# Shaping a Minibinder for a Bacterial Oxidoreductase

The target is a bacterial NAD(P)-dependent oxidoreductase of the SDR family. The site pairs a hydrophobic helical surface with an arginine-rich flank, and the binder is a helical protein of 74 residues.

Target sequence: MPDQPTTSCNYLVVGATSGIARALVRQLADDSLRRGTACGFVLAGRDGDELERLAADLRTRAGAAVSAVATCKFDAGAIDTIPAFFAEAAVALPGGLQELVLCHGWLPDAEGSKRDPAVMRQLIDVNYTSAVIVLELAAAHFERQGTGAITGISSVAGDRGRQSNYPYGASKAALSAYLQGLRNRLYHRGIPVLTVKPGFTDTAMTWGRISSDSPLNASPQRVAGHIARAMRRRRNVIYTPWFWRVIMLVFTSLPESIFKRLKT

Starting binder: MDDLEEMKKLAKKVKDISPSLSKIIKEIIDDFIDDVDDDDGDDDEEDKEQDYEIMPELLELLKLIVKLKKKKKR

Modelled complex:
Amino acid sequence: MPDQPTTSCNYLVVGATSGIARALVRQLADDSLRRGTACGFVLAGRDGDELERLAADLRTRAGAAVSAVATCKFDAGAIDTIPAFFAEAAVALPGGLQELVLCHGWLPDAEGSKRDPAVMRQLIDVNYTSAVIVLELAAAHFERQGTGAITGISSVAGDRGRQSNYPYGASKAALSAYLQGLRNRLYHRGIPVLTVKPGFTDTAMTWGRISSDSPLNASPQRVAGHIARAMRRRRNVIYTPWFWRVIMLVFTSLPESIFKRLKT
Amino acid sequence: MDDLEEMKKLAKKVKDISPSLSKIIKEIIDDFIDDVDDDDGDDDEEDKEQDYEIMPELLELLKLIVKLKKKKKR
């Protein structure tokens, strides 16, 4: 029987069934066990069955370190429901909420995102508008509480528009800019905001130069470890894995006369 | 780790030419440490070896970017 945990941190995880989110909650639970602290999770998403399966995994994974797990329905497409969702999530666990982790998003087919106005609108609503509503509700909540932390999962795709994914990239650029402004607002309240920019493994993002055997392919577990450490260290912005910062520095440093000719 | 030290030297060298690029190189170093060099997990050892193998190529890309920034400043 491990010793009783001495501190507690409750996370609201929005988009909890995404690959990064699943790996991250497991990492946070394992970290709490190693450190002798307690954690709790409010797992939010659309798929109640998947949320309950993840909840069951967390309850057994780290023993007493995971003190409570709740699930809440969250539908990014139903933006009018988000204030009620947040009110429910904020009181779902004993001890309230200490951190928000915003992981939801949608990557539509590239052709649909460039041709279908409904897809164009939905992309912004899911990746930006719904995220902003959650972020503002959490920011106000943490400001009243006097403590908190926010982590938002953005993307390297937002750093510069590319022909292969610029509609998705535009939505993530907007989110990254919003998180940056929110960090500035919340700094004076001692509430950190972490922007996470994961890379992609598809050939369009990596210039077709990365094979399945490449060291640039990263498991969700590696990415989750990096994010968890960045959260603890109160980083402002990370690229994950780390080499994506170099890749994106190259992309953002190219003169427009060269960049406009690329077919990626 | 010779290549990590080279990155630190590069960040220091470029500071007077481009403070923003120096800051970015320091962020790359911090991300590398947080991602790879932390001892928190057993599955990190293979990633450490692979990442150190690509480090020389990434360092050369950084040096090229610094060289291009020097040319633009002129």

The binder's second and third helices meet the target's hydrophobic W242, F243, V246, L249 and V250, while its acidic residues face target arginines, including R222, R229, R233 and R235. Every structure and binding outcome here is a prediction drawn from a modelled interface, not a measurement.

Each candidate mutates the binder and is compared with the reference, the best design so far.

## 1. D31N + D35S

In the binder's second helix, D31 forms a salt bridge with target R235, and D35 with target R222; both touch target H226 and W242. What happens when they become neutral?

Computed binding goes down, and the reference stays. The candidate has no reliable pose. Losing charge beside the arginines may be responsible, but the mutations' effects cannot be separated here.

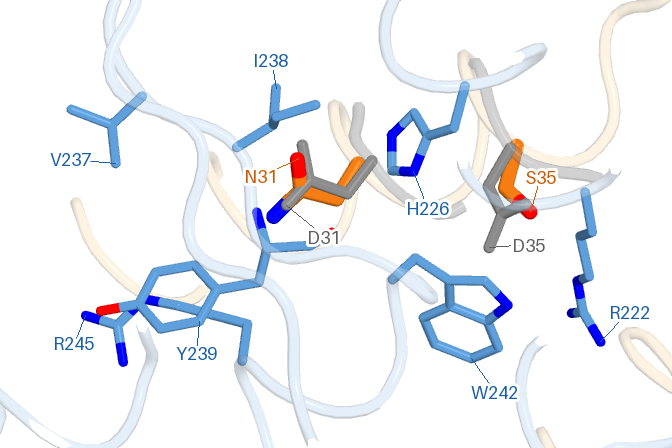
D31N + D35S near target R222, H226, Y239 and W242, with old side chains gray, new ones orange and target residues blue. Here and below, any dashes link polar atoms that lie close in one sampled model; the text counts only contacts that most of the models share.

## 2. L62I

Binder L62, in the third helix, rests against target V246. Does moving its branch closer to the backbone matter?

The mutation is predicted to be advantageous, and L62I enters the reference. Isoleucine still meets V246, while binder I54 loses contact with target P215. These contacts do not explain the gain.

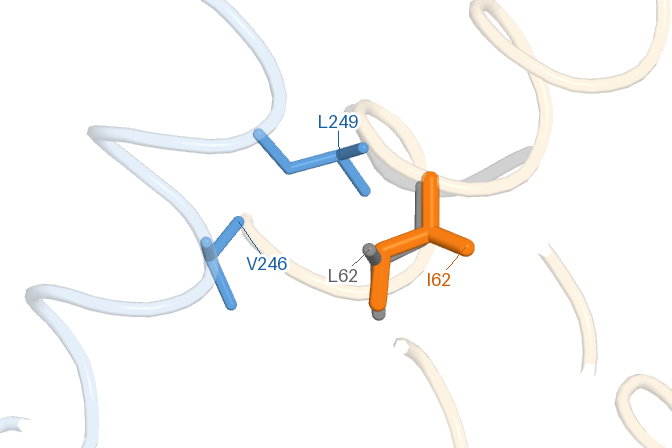
L62I beside target V246 and L249.

## 3. I28V + D31E

Binder I28, in the second helix, lies against target W242, R245 and V246. Nearby, binder D31 pairs with target R235 and hydrogen-bonds to the backbone of target Y239. Can one shrink while the other lengthens?

The result is a large predicted loss, so neither is kept. The pose shifts. Valine retains its partners and glutamate still reaches R235, but the Y239 bond disappears, and binder L21 leaves target L249. The longer acid may be displacing the helix, though valine could contribute.

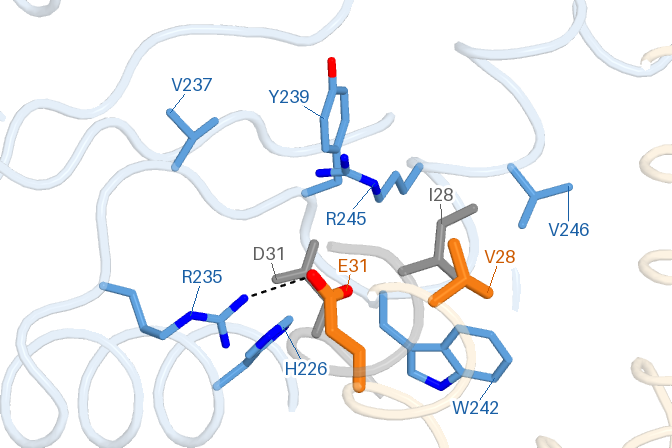
I28V + D31E among target R235, Y239, W242, R245 and V246.

## 4. D38S + D40E

In the binder's acidic loop, D38 touches target R229 and D40 forms a salt bridge with target R34. How does the loop take a serine and a longer acid?

The pair is predicted to be tolerated, leaving the reference unchanged. Serine still touches R229, and glutamate pairs with target R232 instead. With several arginines nearby, the loop can probably trade partners at little cost.

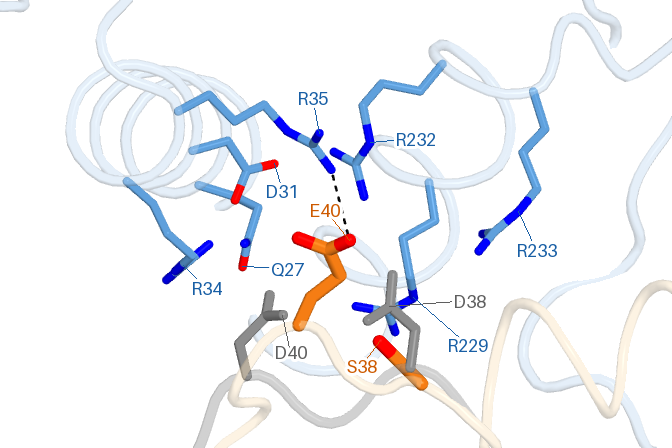
D38S + D40E near target R34, R229 and R232.

## 5. I28L + D47K

Binder I28 sits against target W242, R245 and V246, while D47, in the binder's third helix, only grazes target R222. What follows from reshaping the first and reversing the charge of the second?

Computed binding falls sharply, and both mutations are dropped. No dependable pose emerges. Leucine may fit poorly, lysine may be repelled by R222, or both.

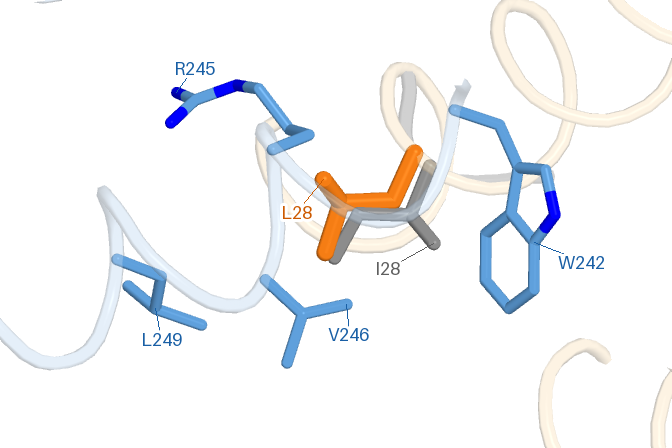
I28L overlaid on the reference pose, with target W242, R245, V246 and L249.

## 6. D31E

Binder D31 touches target H226, I238 and W242, pairs with R235 and bonds to the Y239 backbone. What does one extra methylene do by itself?

It is predicted to be severely damaging and is not adopted. Glutamate keeps the Y239 bond but loses H226 and the R235 salt bridge, and now lies against target R245. Aspartate's shorter reach seems to satisfy these partners together. This mutation alone could account for the loss in candidate 3.

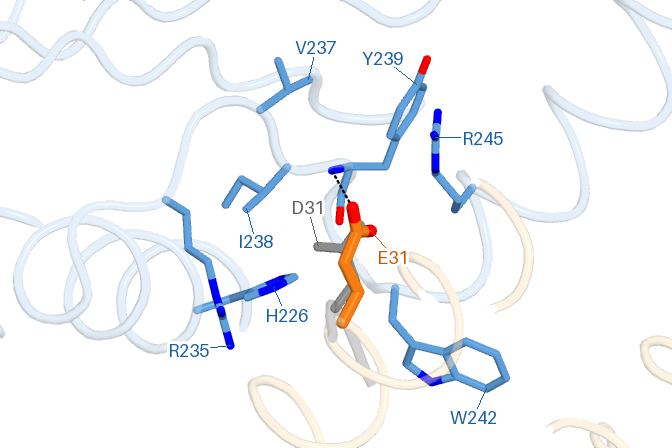
D31E among target H226, R235, I238, Y239, W242 and R245.

## 7. I24T + D51S

Binder I24, in the second helix, contacts target R245 and L249. Binder D51, in the third, forms a salt bridge with target R222 and a hydrogen bond with target W242. How do two small hydroxyl-bearing residues compare?

They bring a large predicted gain, and both join the reference. Threonine keeps only L249. Serine hydrogen-bonds to R222 and W242 and nestles against the tryptophan. Binder D47 now pairs with R222, binder Q50 hydrogen-bonds to it, and binder I54 reaches W242. A smaller residue at 51 may let the helix settle more snugly, although neither mutation is tested alone.

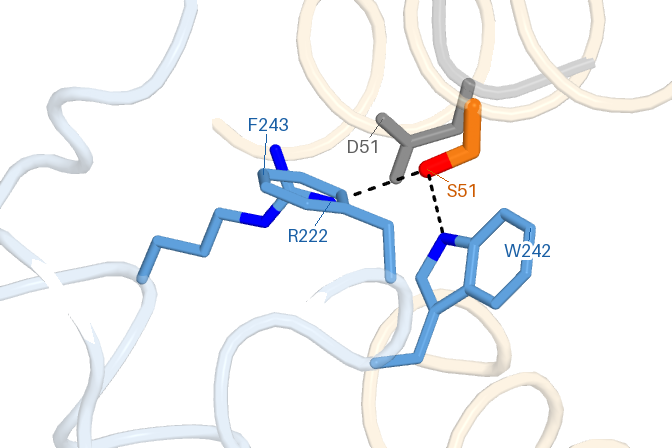
D51S beside target R222, W242 and F243.

## 8. D43S + L58M

Binder D43, in the loop, has no lasting target contact, whereas L58, in the third helix, rests on target W242, F243 and V246. What do serine and an unbranched hydrophobic chain offer?

Computed binding goes up, and both are carried forward. Methionine keeps leucine's partners, and serine just brushes target R229. Binder L61 gains contact with V246, and binder D42 pairs with target R34, though it also approaches the like charge of target D31. Methionine's flexibility may improve the fit, but the credit belongs to the pair.

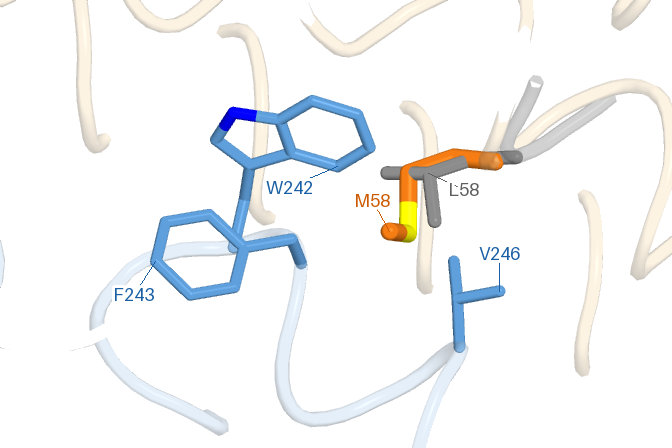
L58M against target W242, F243 and V246.

## 9. D30M + K69R

Binder D30, in the second helix, hydrogen-bonds through its backbone to target R235. Binder K69, in the third, makes no persistent contact. Do methionine and arginine change anything?

There is no clear predicted change, so the reference stands. Methionine keeps the bond, as expected for a backbone interaction, and arginine only skims target S253. Neither side chain seems central to the interface.

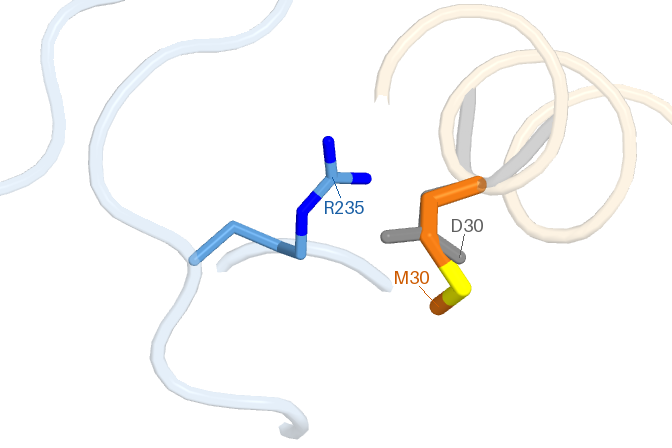
D30M beside target R235.

## 10. I65T

Binder I65, in the third helix, lies against target L249 and V250. What happens with threonine, which branches similarly but is smaller and polar?

A large predicted loss rules it out, and the model cannot place the binder with confidence. Threonine probably covers less of this hydrophobic patch while putting a hydroxyl against side chains that cannot bond to it.

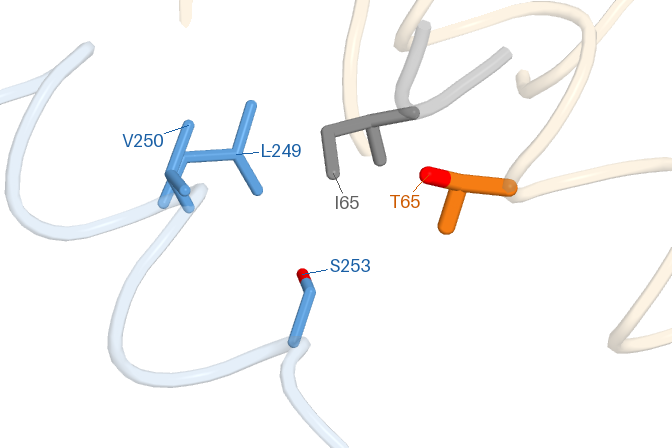
I65T overlaid on the reference pose, with target L249, V250 and S253.

## 11. F32W + K69R

Binder F32, in the second helix, leans on target W242, while binder K69 has no steady partner. How do a larger ring and an arginine fare?

Computed binding holds level, and neither is retained. Tryptophan still meets W242, suggesting room for a bigger aromatic. Arginine hydrogen-bonds to target S253, while binder D37 loses its packing against target R229. A new hydrogen bond need not bring a net benefit.

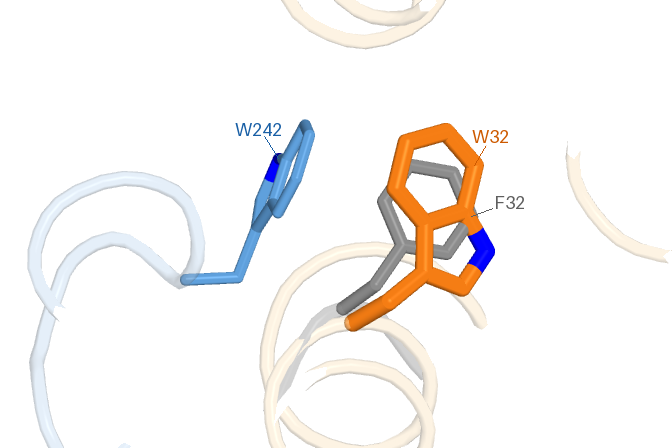
F32W beside target W242.

## 12. D31Q + F32W

Binder D31 now pairs with target R235 and R245, besides contacting H226, I238, Y239 and W242. Binder F32 also touches W242. What if a neutral amide accompanies the larger ring?

The combination is predicted to be damaging and is set aside. Glutamine keeps the Y239 backbone bond but loses H226 and the salt bridges, while tryptophan stays on W242. Binder D35 also trades its salt bridge with target R222 for one with R229. Since F32W appeared harmless in candidate 11, D31Q is the likelier cause.

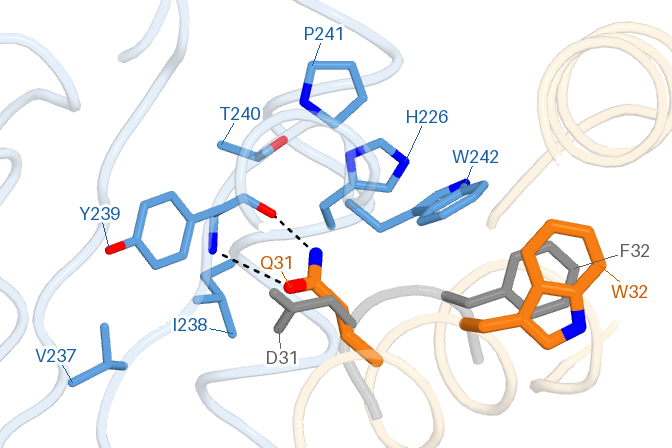
D31Q + F32W among target H226, I238, Y239 and W242.

## 13. F32L + D34T

Binder F32 contacts target W242, and D34, in the same helix, forms salt bridges with target R233 and R235. What comes of removing both the ring and the charge?

Computed binding drops steeply, with no trustworthy pose, and the reference remains. Weaker packing on W242 and lost arginine pairing are both plausible causes. Threonine is also a poor helix former.

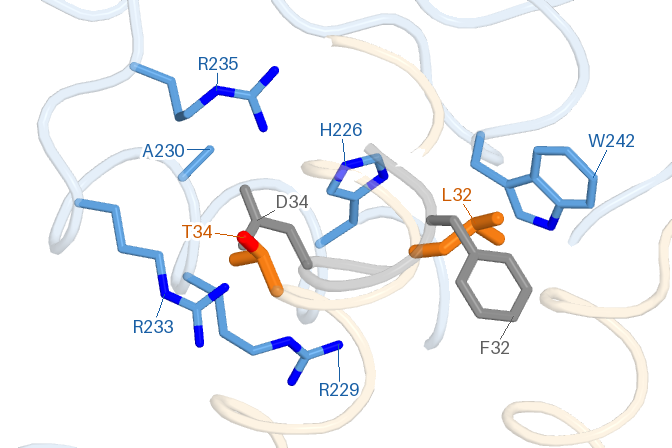
F32L + D34T overlaid on the reference pose, with target R229, R233, R235 and W242.

## 14. F32W + D42T

Binder F32 rests on target W242. In the loop, binder D42 hydrogen-bonds to target Q27 and pairs with R34, but sits near the target's acidic D31. How does a neutral residue there combine with tryptophan?

Both are predicted to be tolerated, without displacing the reference. Tryptophan keeps W242, while threonine touches R34 and hydrogen-bonds to target R229. Binder D38 gains a salt bridge with R229 as binder D47 loses its own with target R222. These exchanges may roughly cancel.

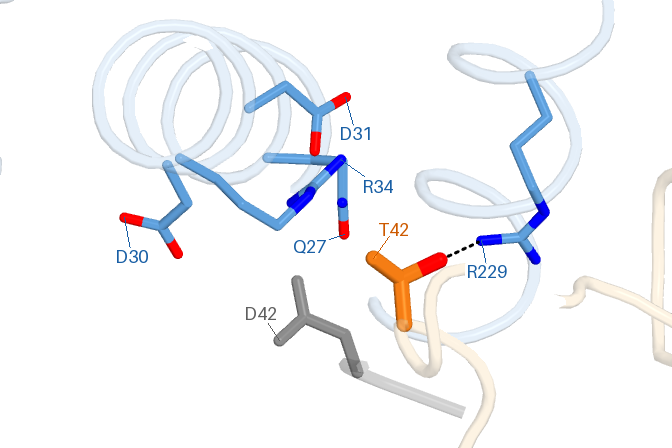
D42T near target Q27, D31, R34 and R229.

## 15. D35T

Binder D35 pairs with target R222, touches H226, P241 and W242, and makes backbone-mediated hydrogen bonds with R229 and W242. What does threonine do in its place?

Computed binding is essentially unchanged, and the reference keeps aspartate. Threonine retains only the packing on W242, but binder D44 and E46 now pair with R222, and binder D42 with R229. Neighbouring acids apparently compensate. This makes D31N the stronger suspect in candidate 1, although serine and threonine may differ.

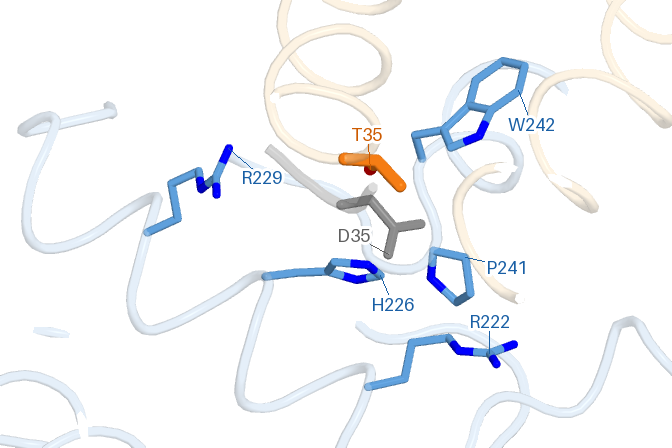
D35T among target R222, H226, R229, P241 and W242.

## 16. D40T + M58W

Binder D40 forms salt bridges from the loop to target R34 and R232, and binder M58 fits against target W242, F243 and V246. What do a neutral loop residue and a bulky ring bring?

The predicted loss is large, and neither is kept. No convincing pose is found. Tryptophan may crowd a space that accepts leucine and methionine, though the missing charge at 40 could also matter.

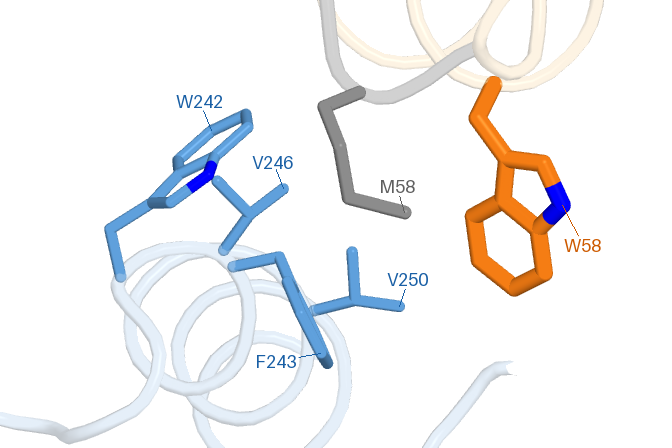
M58W overlaid on the reference pose, with target W242, F243, V246 and V250.

## 17. F32A + D42F

Binder F32 covers part of target W242, while binder D42 engages target Q27 and R34. What happens when the helix gives up a ring and the loop acquires one?

The pair is predicted to be highly damaging and is discarded, with the pose left unresolved. Alanine probably leaves W242 less covered, and phenylalanine may suit the loop's polar surroundings poorly. Either could drive the loss.

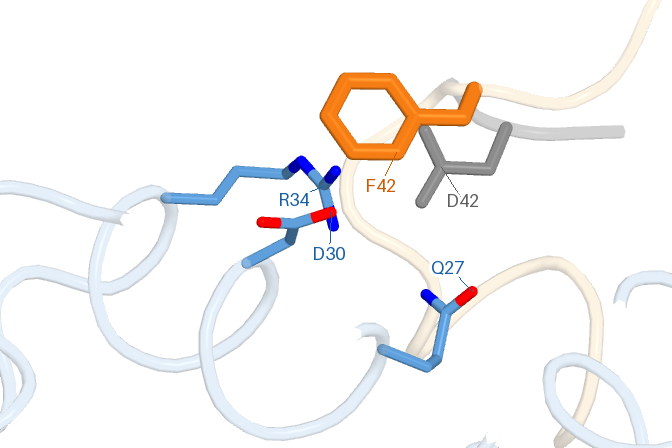
D42F overlaid on the reference pose, with target Q27, D30 and R34.

## What this target favors

The best design overall is candidate 8, carrying I24T + D43S + D51S + L58M + L62I. It shows a large predicted gain over the start and has a confidently modelled interface.

Final binder: MDDLEEMKKLAKKVKDISPSLSKTIKEIIDDFIDDVDDDDGDSDEEDKEQSYEIMPEMLELIKLIVKLKKKKKR

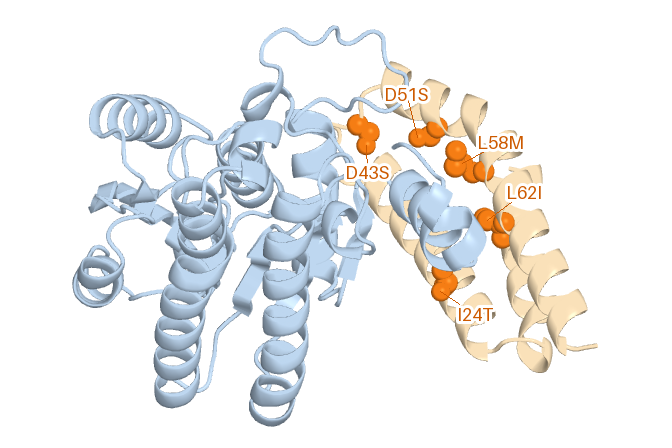
The final complex, with the target pale blue, the binder pale orange and side chains that differ from the start as orange spheres.

The predictions favor hydrophobic cover from target W242 to V250, supplied by binder I28, F32, I54, M55, M58, L61, I62 and I65. Isoleucine is preferred to leucine at binder position 62 and to threonine at 65. Position 32 accepts phenylalanine or tryptophan, and 58 does well with a flexible chain of moderate size. Small polar residues at 24 and 51 are favored as a pair, with serine bonding to target R222 and W242.

On the charged flank, the clearest preference is for aspartate at binder position 31, where a short acid reaches both target R235 and the Y239 backbone. Acids at 34, 40 and 47 also meet target arginines, while 30, 35, 38, 42 and 69 allow some substitution.

The predictions argue against lengthening or neutralizing binder D31 and against making 65 small and polar. Because their effects are seen only in pairs, changes to I28, loss of the ring at 32, neutral residues at 34 or 40, lysine at 47 and bulky aromatics at 42 or 58 call for caution.